# Reviewing a helical minibinder against GroES

Target, the bacterial co-chaperonin GroES: MFEKFRPLGDRVLVRRTQEQERTLGGLYIPDSAKEKPQMGKVVRAGEGERISATGAIVPLPVKEGDTIYFSKYAGTELSSDFLVVRKDEILGVLE

Starting binder, 82 residues: SRRRARREIRRVGREFVRKKREIKRLLKQGTKESFRQAENLLDQMMAIYRQLLKRYSFSRLLGVNRQLQEVKRIFMEARRAA

Predicted complex (target, then binder):
């Protein structure tokens, strides 16, 4: 657990959701589907994006507890379960 | 041991440099097949890095992680332009 880790700015600490290997009933997934988004739960969110021109902080569109989707190439992995994802790397939020 | 860990991490670092070079070459070709081959190499790098994370803390892997992040950026830029 990353209790002391505080993501800064537009960064979000995410715990990767464990994915079942048996997708679509065990069917082989074509190469084009290999770029399937990854999924994870937001553990902690940064304070928001700073607008360099004004210094204003725009709050992030996600919060603790949200489930988000992101590219499998996105983020910086800190451990087997935790990674840091930037706002512009988030594909969507599951509501 | 500390010596064994350092040797392993350095060896992976050299391998990442070689894979980065090959990925750049494949992306320059710009074919569907060369992109698939580059992606497979990147997936291998990610798998190797995750195995290192099971054995070593993130702080010991900063150099290897930096190489991986650079390759990810290069790959995503090339895919977006294609």
């Amino acid at each position: 657990m990353f209790e002391k880790f505080r993501p800064l700015g537009d960064r979000v600490l995410v715990r990767r959701t464990q994915e079942q290997e048996r997708t679509l009933g065990g069917l082989y997934i074509p190469d084009s589907a290999k770029e399937k988004p990854q999924m994870g739960k937001v553990v902690r969110a940064g304070e928001g994006e700073r607008i360099s021109a004004t210094g204003a902080i725009v709050p992030l569109p996600v919060k603790e507890g949200d489930t988000i989707y992101f590219s499998k190439y996105a983020g910086t992995e800190l451990s087997s379960d935790f990674l840091v994802v930037r706002k512009d790397e988030i594909l969507g939020v599951l509501e | 041991s500390r010596r064994r860990a350092r040797r392993e991490i350095r060896r992976v670092g050299r391998e990442f440099v070689r894979k980065k070079r090959e990925i750049k070459r494949l992306l320059k070709q710009g074919t569907k097949e060369s992109f698939r081959q580059a992606e497979n190499l990147l997936d291998q790098m990610m798998a190797i890095y995750r195995q290192l994370l099971k054995r070593y803390s993130f702080s010991r892997l900063l150099g290897v992680n930096r190489q991986l992040q650079e390759v990810k950026r290069i790959f995503m830029e090339a895919r977006r332009a294609a």

The site lay in GroES loops, mainly the stretch from Ser71 to Ser80, plus Glu35. The binder met it with helices 2 and 3. Its Glu39, Leu42, Met46, Lys72, Phe75 and Met76 surrounded target Tyr73, while its Leu53 and Phe58 rested against target Leu78. Salt bridges reached the target's Glu35, Lys72 and Glu77. Both chains had a Lys72.

All structures and outcomes here came from prediction, and none was measured.

## 1. p.Arg60Gln

The swap p.Arg60Gln was predicted to be tolerated, ranking about level with the starting design. Neither side chain at this helix 3 position held a steady contact with GroES, so the charge was probably dispensable. The starting design remained the current lead.

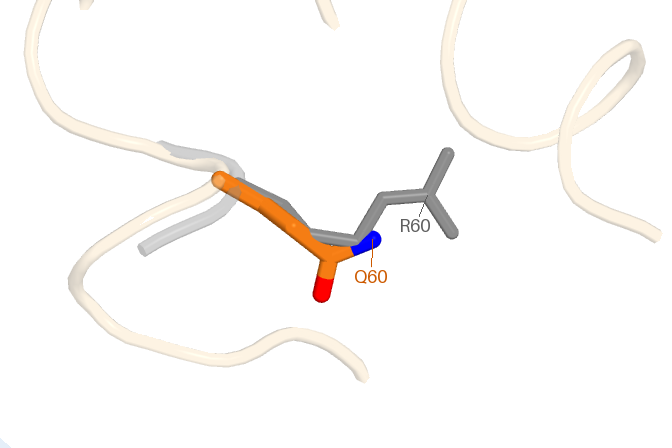
The site of p.Arg60Gln, with the old side chain gray and the new one orange; target residues, blue in these close-ups, are too distant to appear. These views use one predicted model apiece and draw its polar contacts as dashes; the text counts only contacts that most of the models share.

## 2. p.Phe58Trp and p.Lys72Glu

Together, p.Phe58Trp and p.Lys72Glu ranked far worse, and the model could not place the binder reliably. In helix 3, Phe58 had lain against target Thr76 and Leu78, while binder Lys72 had touched target Tyr73 and hydrogen-bonded to the Gly75 backbone. Tryptophan is bulkier, and glutamate cannot donate that bond, so either swap could have been responsible.

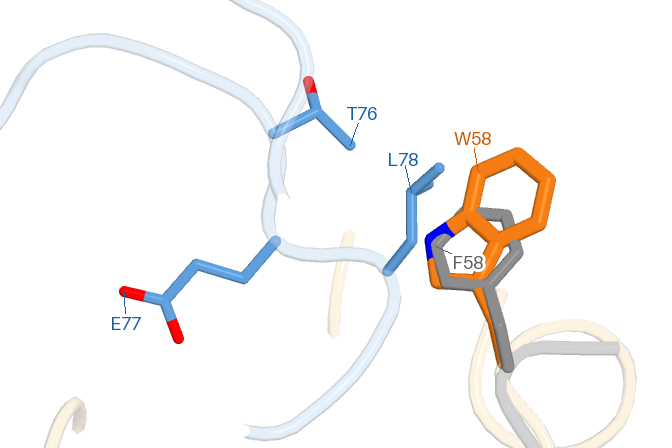
The swap p.Phe58Trp beside target Thr76, Glu77 and Leu78, with the mutant laid onto the earlier design's pose.

## 3. p.Phe58Leu and p.Phe75Leu

The mutant carrying p.Phe58Leu and p.Phe75Leu was far less likely to bind, by the model. No dependable complex emerged. Leucine kept both helix 3 positions hydrophobic, but may have covered less of the target than the rings had: Thr76 and Leu78 for Phe58, and Tyr73 for Phe75. The two effects could not be separated.

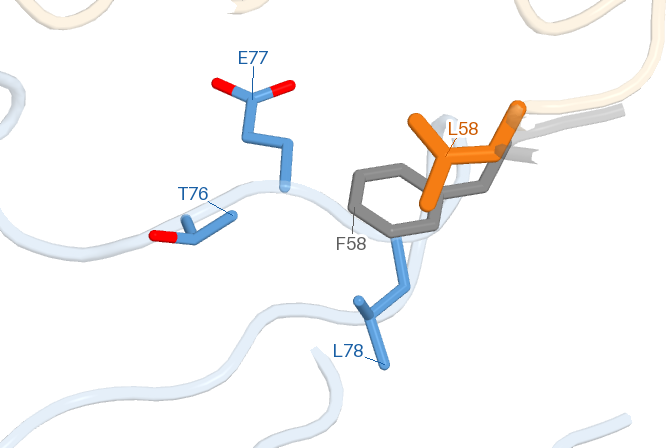
The swap p.Phe58Leu near target Thr76, Glu77 and Leu78.

## 4. p.Arg36Asp and p.Met46Arg

The predicted effect of p.Arg36Asp with p.Met46Arg was negative. Both sat in helix 2, where position 36 had no lasting target contact before or after. Like the methionine, Arg46 touched target Tyr73. It also touched target Lys72 and hydrogen-bonded to its backbone, bringing like charges together, while binder Gln69 lost its bond to the target Gly75 backbone. Repulsion was a plausible cause, although Asp36 could have contributed.

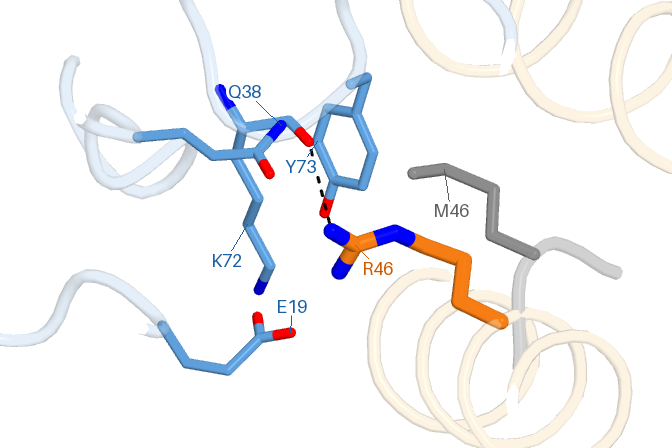
The swap p.Met46Arg among target Glu19, Gln38, Lys72 and Tyr73.

## 5. p.Phe58Lys

On its own, p.Phe58Lys was predicted to be severely damaging, leaving the binder without a credible placement. A flexible, charged side chain replaced the ring that had covered target Thr76 and Leu78. This single swap suggested that the patch needed a nonpolar partner.

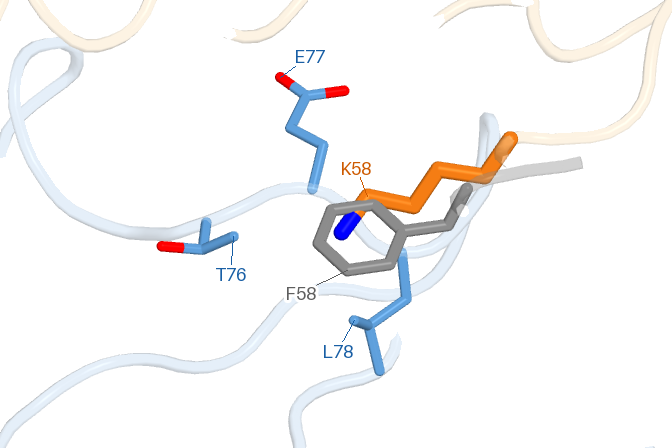
The swap p.Phe58Lys alongside target Thr76, Glu77 and Leu78.

## 6. p.Leu53Tyr and p.Arg79Asn

Combining p.Leu53Tyr with p.Arg79Asn was expected to reduce affinity sharply. The model settled on no clear arrangement. Leu53, in helix 2, had nestled against target Glu77, Leu78 and Ser79, where tyrosine may have been too large. In helix 3, neutral asparagine could not replace Arg79's salt bridge to target Glu35. Neither swap was isolated.

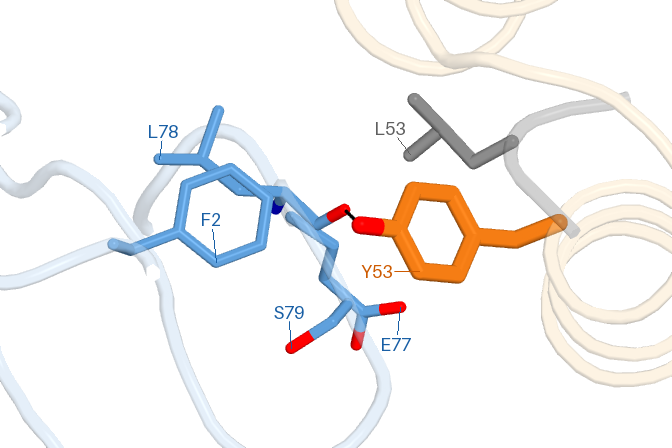
The swap p.Leu53Tyr with target Phe2, Glu77, Leu78 and Ser79.

## 7. p.Met46Glu and p.Phe58Leu

With p.Met46Glu and p.Phe58Leu, the design ranked far worse and its docking became uncertain. Glutamate put a charge where methionine had met the ring of target Tyr73, and leucine removed the aromatic cover from target Thr76 and Leu78. Either change might have weakened the nonpolar contact.

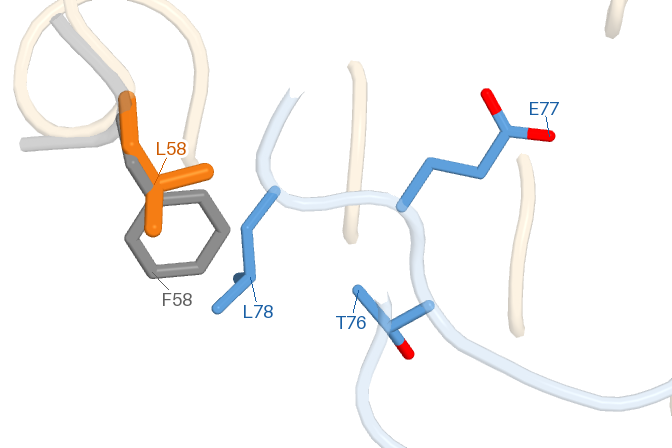
The swap p.Phe58Leu facing target Thr76, Glu77 and Leu78.

## 8. p.Tyr49Lys

The swap p.Tyr49Lys was predicted to be advantageous, and this mutant became the current lead. Old and new side chains at this helix 2 position both hydrogen-bonded to the backbone of target Glu77, so the contacts did not explain the gain. A positive charge near that acidic residue may have helped.

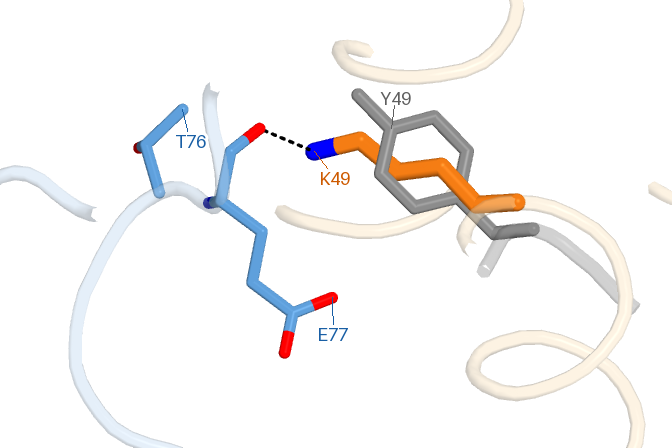
The swap p.Tyr49Lys next to target Thr76 and Glu77.

## 9. p.Leu53Ile and p.Phe58His

Pairing p.Leu53Ile with p.Phe58His had a strongly negative predicted effect. The binder could no longer be positioned with confidence. Both original residues had touched target Leu78 and its neighbours. Isoleucine branches closer to the backbone than leucine, and histidine is more polar than phenylalanine, so either might have spoiled the fit.

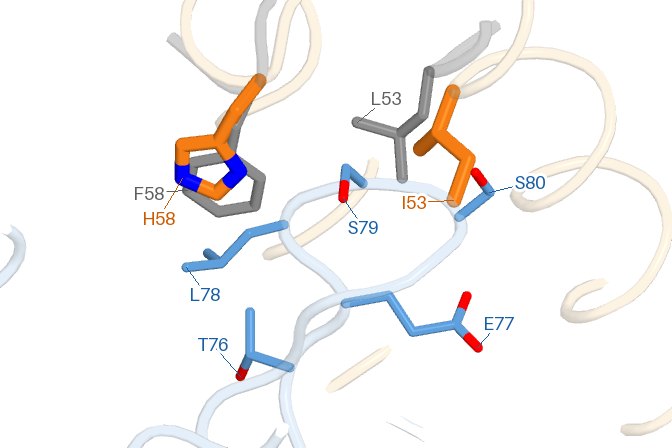
The swaps p.Leu53Ile and p.Phe58His along target Thr76 to Ser80.

## 10. p.Arg36Gln

Introducing p.Arg36Gln left the ranking essentially unchanged, and it was not kept. Neither residue engaged the target steadily. Elsewhere, binder Arg79 picked up a contact with target Lys34, without evident benefit.

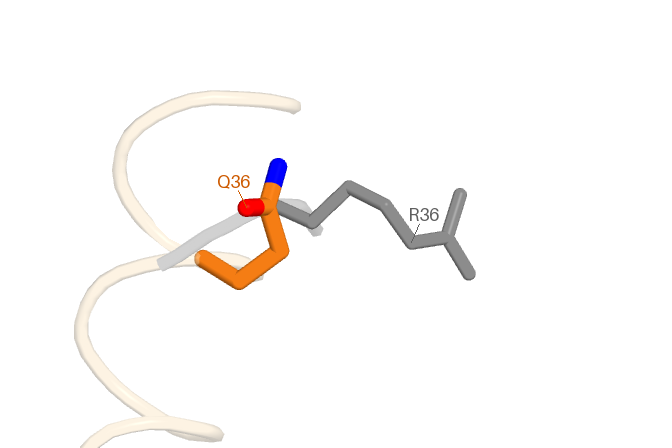
The swap p.Arg36Gln, with no target residue close enough to draw.

## 11. p.Leu42Arg

By the model, p.Leu42Arg made binding much less likely. No trustworthy pose remained. Leu42, in helix 2, had formed part of the hydrophobic wall around target Tyr73, and a long, charged arginine was probably hard to accommodate there.

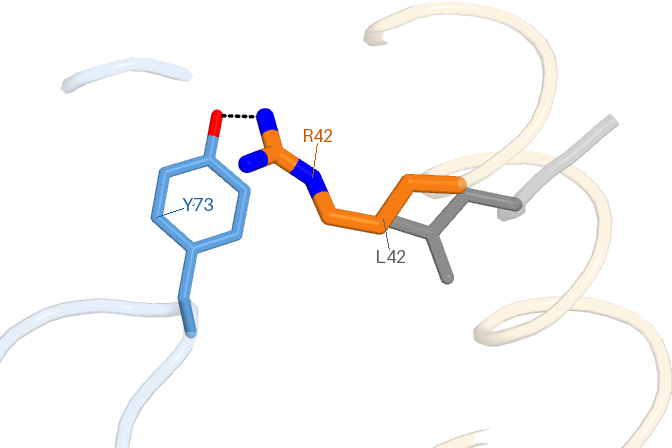
The swap p.Leu42Arg beside target Tyr73.

## 12. p.Arg79Lys

The predicted effect of p.Arg79Lys was neutral, so the current lead stood. By this stage binder Arg79 only grazed target Glu35, and lysine made no persistent contact. The arginine therefore seemed to contribute little in this design.

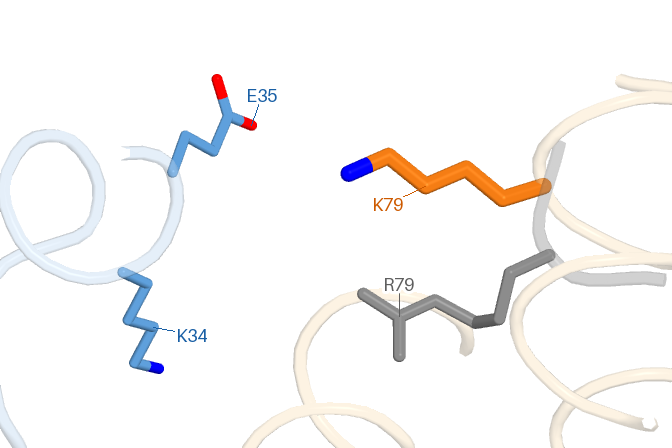
The swap p.Arg79Lys near target Lys34 and Glu35.

## 13. p.Glu39Lys and p.Val71Thr

The mutant with p.Glu39Lys and p.Val71Thr ranked better, and both swaps were carried forward. Glu39, in helix 2, had touched and hydrogen-bonded to target Tyr73. Lys39 gave that up and sat near the like-charged target Lys72. Position 71, in helix 3, made no steady contact in either form.

Meanwhile, binder Asp43 gained a hydrogen bond to target Tyr73, and binder Gln69 gained both packing and a hydrogen bond with target Thr76. These adjustments may have outweighed the repulsion, but neither swap could be credited alone.

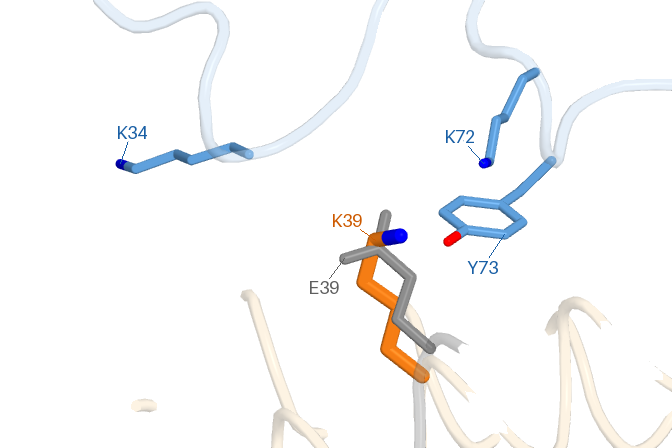
The swap p.Glu39Lys with target Lys34, Lys72 and Tyr73.

## 14. p.Arg50Ile

The swap p.Arg50Ile was expected to enhance affinity, and it joined the current lead. Arg50, in helix 2, had formed a salt bridge with target Glu77 but lay close to the positive target Arg16. Isoleucine removed that repulsion and settled against target Glu77 and Ser80.

Binder Lys49 and Lys72 now formed salt bridges with Glu77, and Lys49 also lay against it, although binder Lys72 lost a hydrogen bond to the target Tyr73 backbone. The gain plausibly came from keeping Glu77 paired while easing the conflict with Arg16.

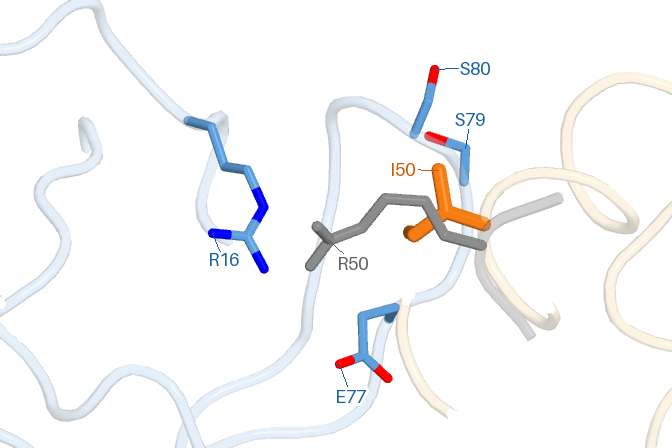
The swap p.Arg50Ile among target Arg16, Glu77, Ser79 and Ser80.

## 15. p.Leu53Pro

The p.Leu53Pro mutant ranked far worse, with no convincing bound arrangement. Proline lacks leucine's reach toward target Glu77, Leu78 and Ser79, and it cannot donate a helical backbone hydrogen bond. Lost packing, distortion of helix 2, or both could have explained the result.

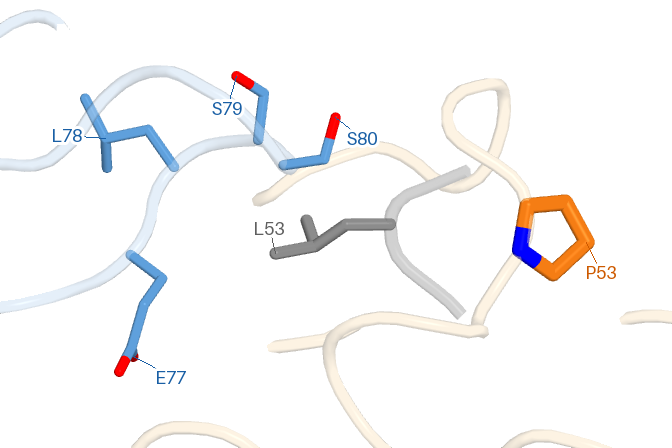
The swap p.Leu53Pro beside target Glu77 to Ser80, with the mutant laid onto the earlier design's pose.

## 16. p.Arg36Gln and p.Gly63Asn

Together, p.Arg36Gln and p.Gly63Asn were predicted to be tolerated but brought no clear gain, and neither was retained. These positions, in helices 2 and 3 respectively, lacked stable target contacts before and after, which fitted the flat result.

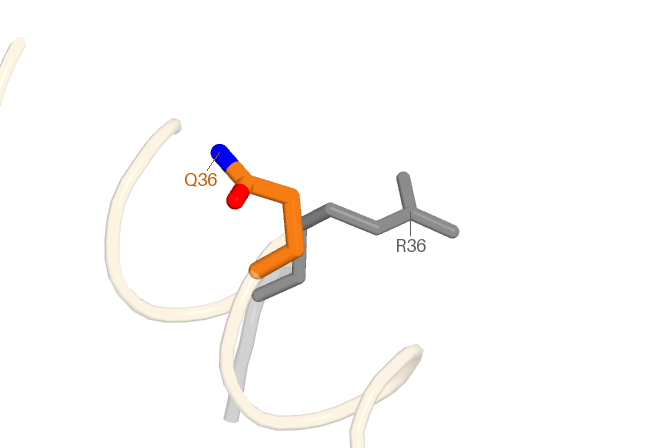
The site of p.Arg36Gln, too far from the target for any of its residues to appear.

## 17. p.Asp43Leu

The model rated p.Asp43Leu as highly damaging. Asp43, in helix 2, had made a salt bridge to target Lys72 and a hydrogen bond to target Tyr73. Leucine could make neither and touched target Lys34 instead. Binder Lys39 left target Lys72 to pair with target Glu35, and binder Gln69 stopped resting against target Thr76. The shift suggested that the aspartate had helped hold the binder in register.

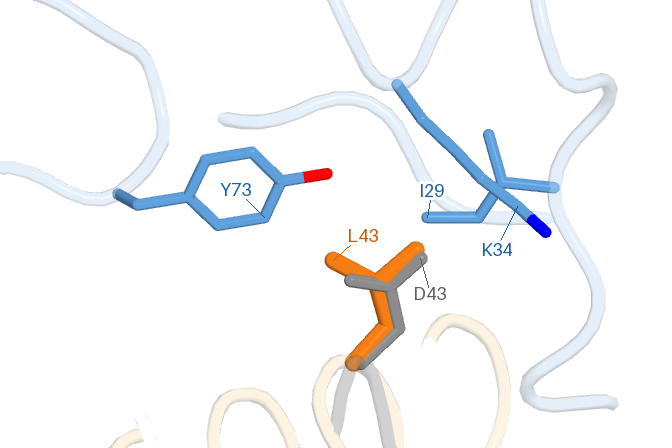
The swap p.Asp43Leu with target Ile29, Lys34 and Tyr73, with the old binder laid onto the new pose.

## 18. p.Arg36Gln

Tried alone on the current lead, p.Arg36Gln again ranked about the same and was not adopted. As before, neither side chain kept contact with GroES.

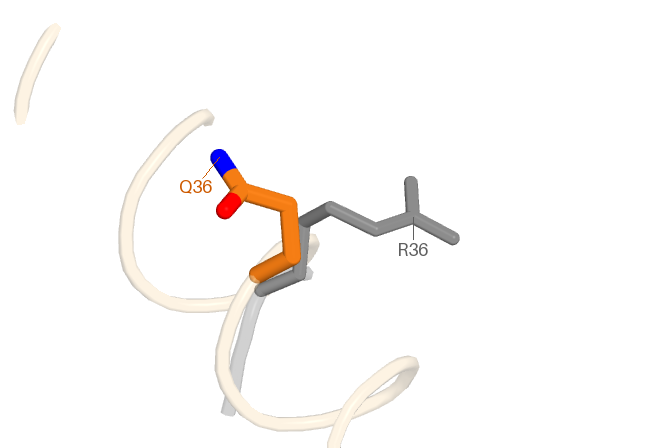
The swap p.Arg36Gln, with no target residue within drawing range.

## The resulting design

The best design was mutant 14, carrying p.Glu39Lys, p.Tyr49Lys, p.Arg50Ile and p.Val71Thr. It ranked far better than the start, and its interface was predicted with confidence.

Final sequence: SRRRARREIRRVGREFVRKKREIKRLLKQGTKESFRQAKNLLDQMMAIKIQLLKRYSFSRLLGVNRQLQETKRIFMEARRAA

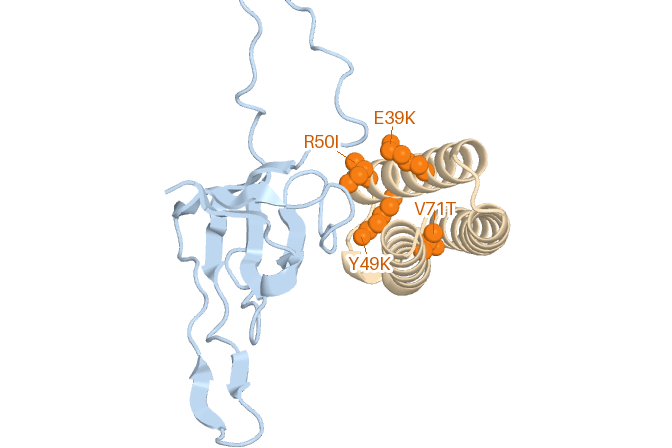
The whole final complex, with the target pale blue, the binder pale orange and the side chains that differ from the start as orange spheres.

## What GroES asked of a binder

The predictions favored two hydrophobic patches. Binder Leu42, Met46, Phe75 and Met76 enclosed target Tyr73, while binder Leu53 and Phe58 covered the region around target Leu78. Every mutant that altered position 53 or 58 fared far worse, even with similar side chains, although most carried a second swap.

Around those patches, the model favored well-placed polar groups. Binder Asp43 supplied an acid for target Lys72 and Tyr73. Binder Lys49 and Lys72 paired with target Glu77, beside a nonpolar Ile50, and binder Gln69 hydrogen-bonded to target Gly75 and Thr76. Lys39 and Thr71 were supported only as a pair. Binder positions 36, 60 and 63 accepted neutral polar residues, and position 79 accepted lysine despite arginine's modelled bridge to target Glu35.

The predictions argued against arginine at binder position 42, lysine at 58, proline at 53 and a hydrophobic replacement for Asp43. More tentatively, they disfavored a charge at position 46 and a positive side chain at position 50, close to target Arg16.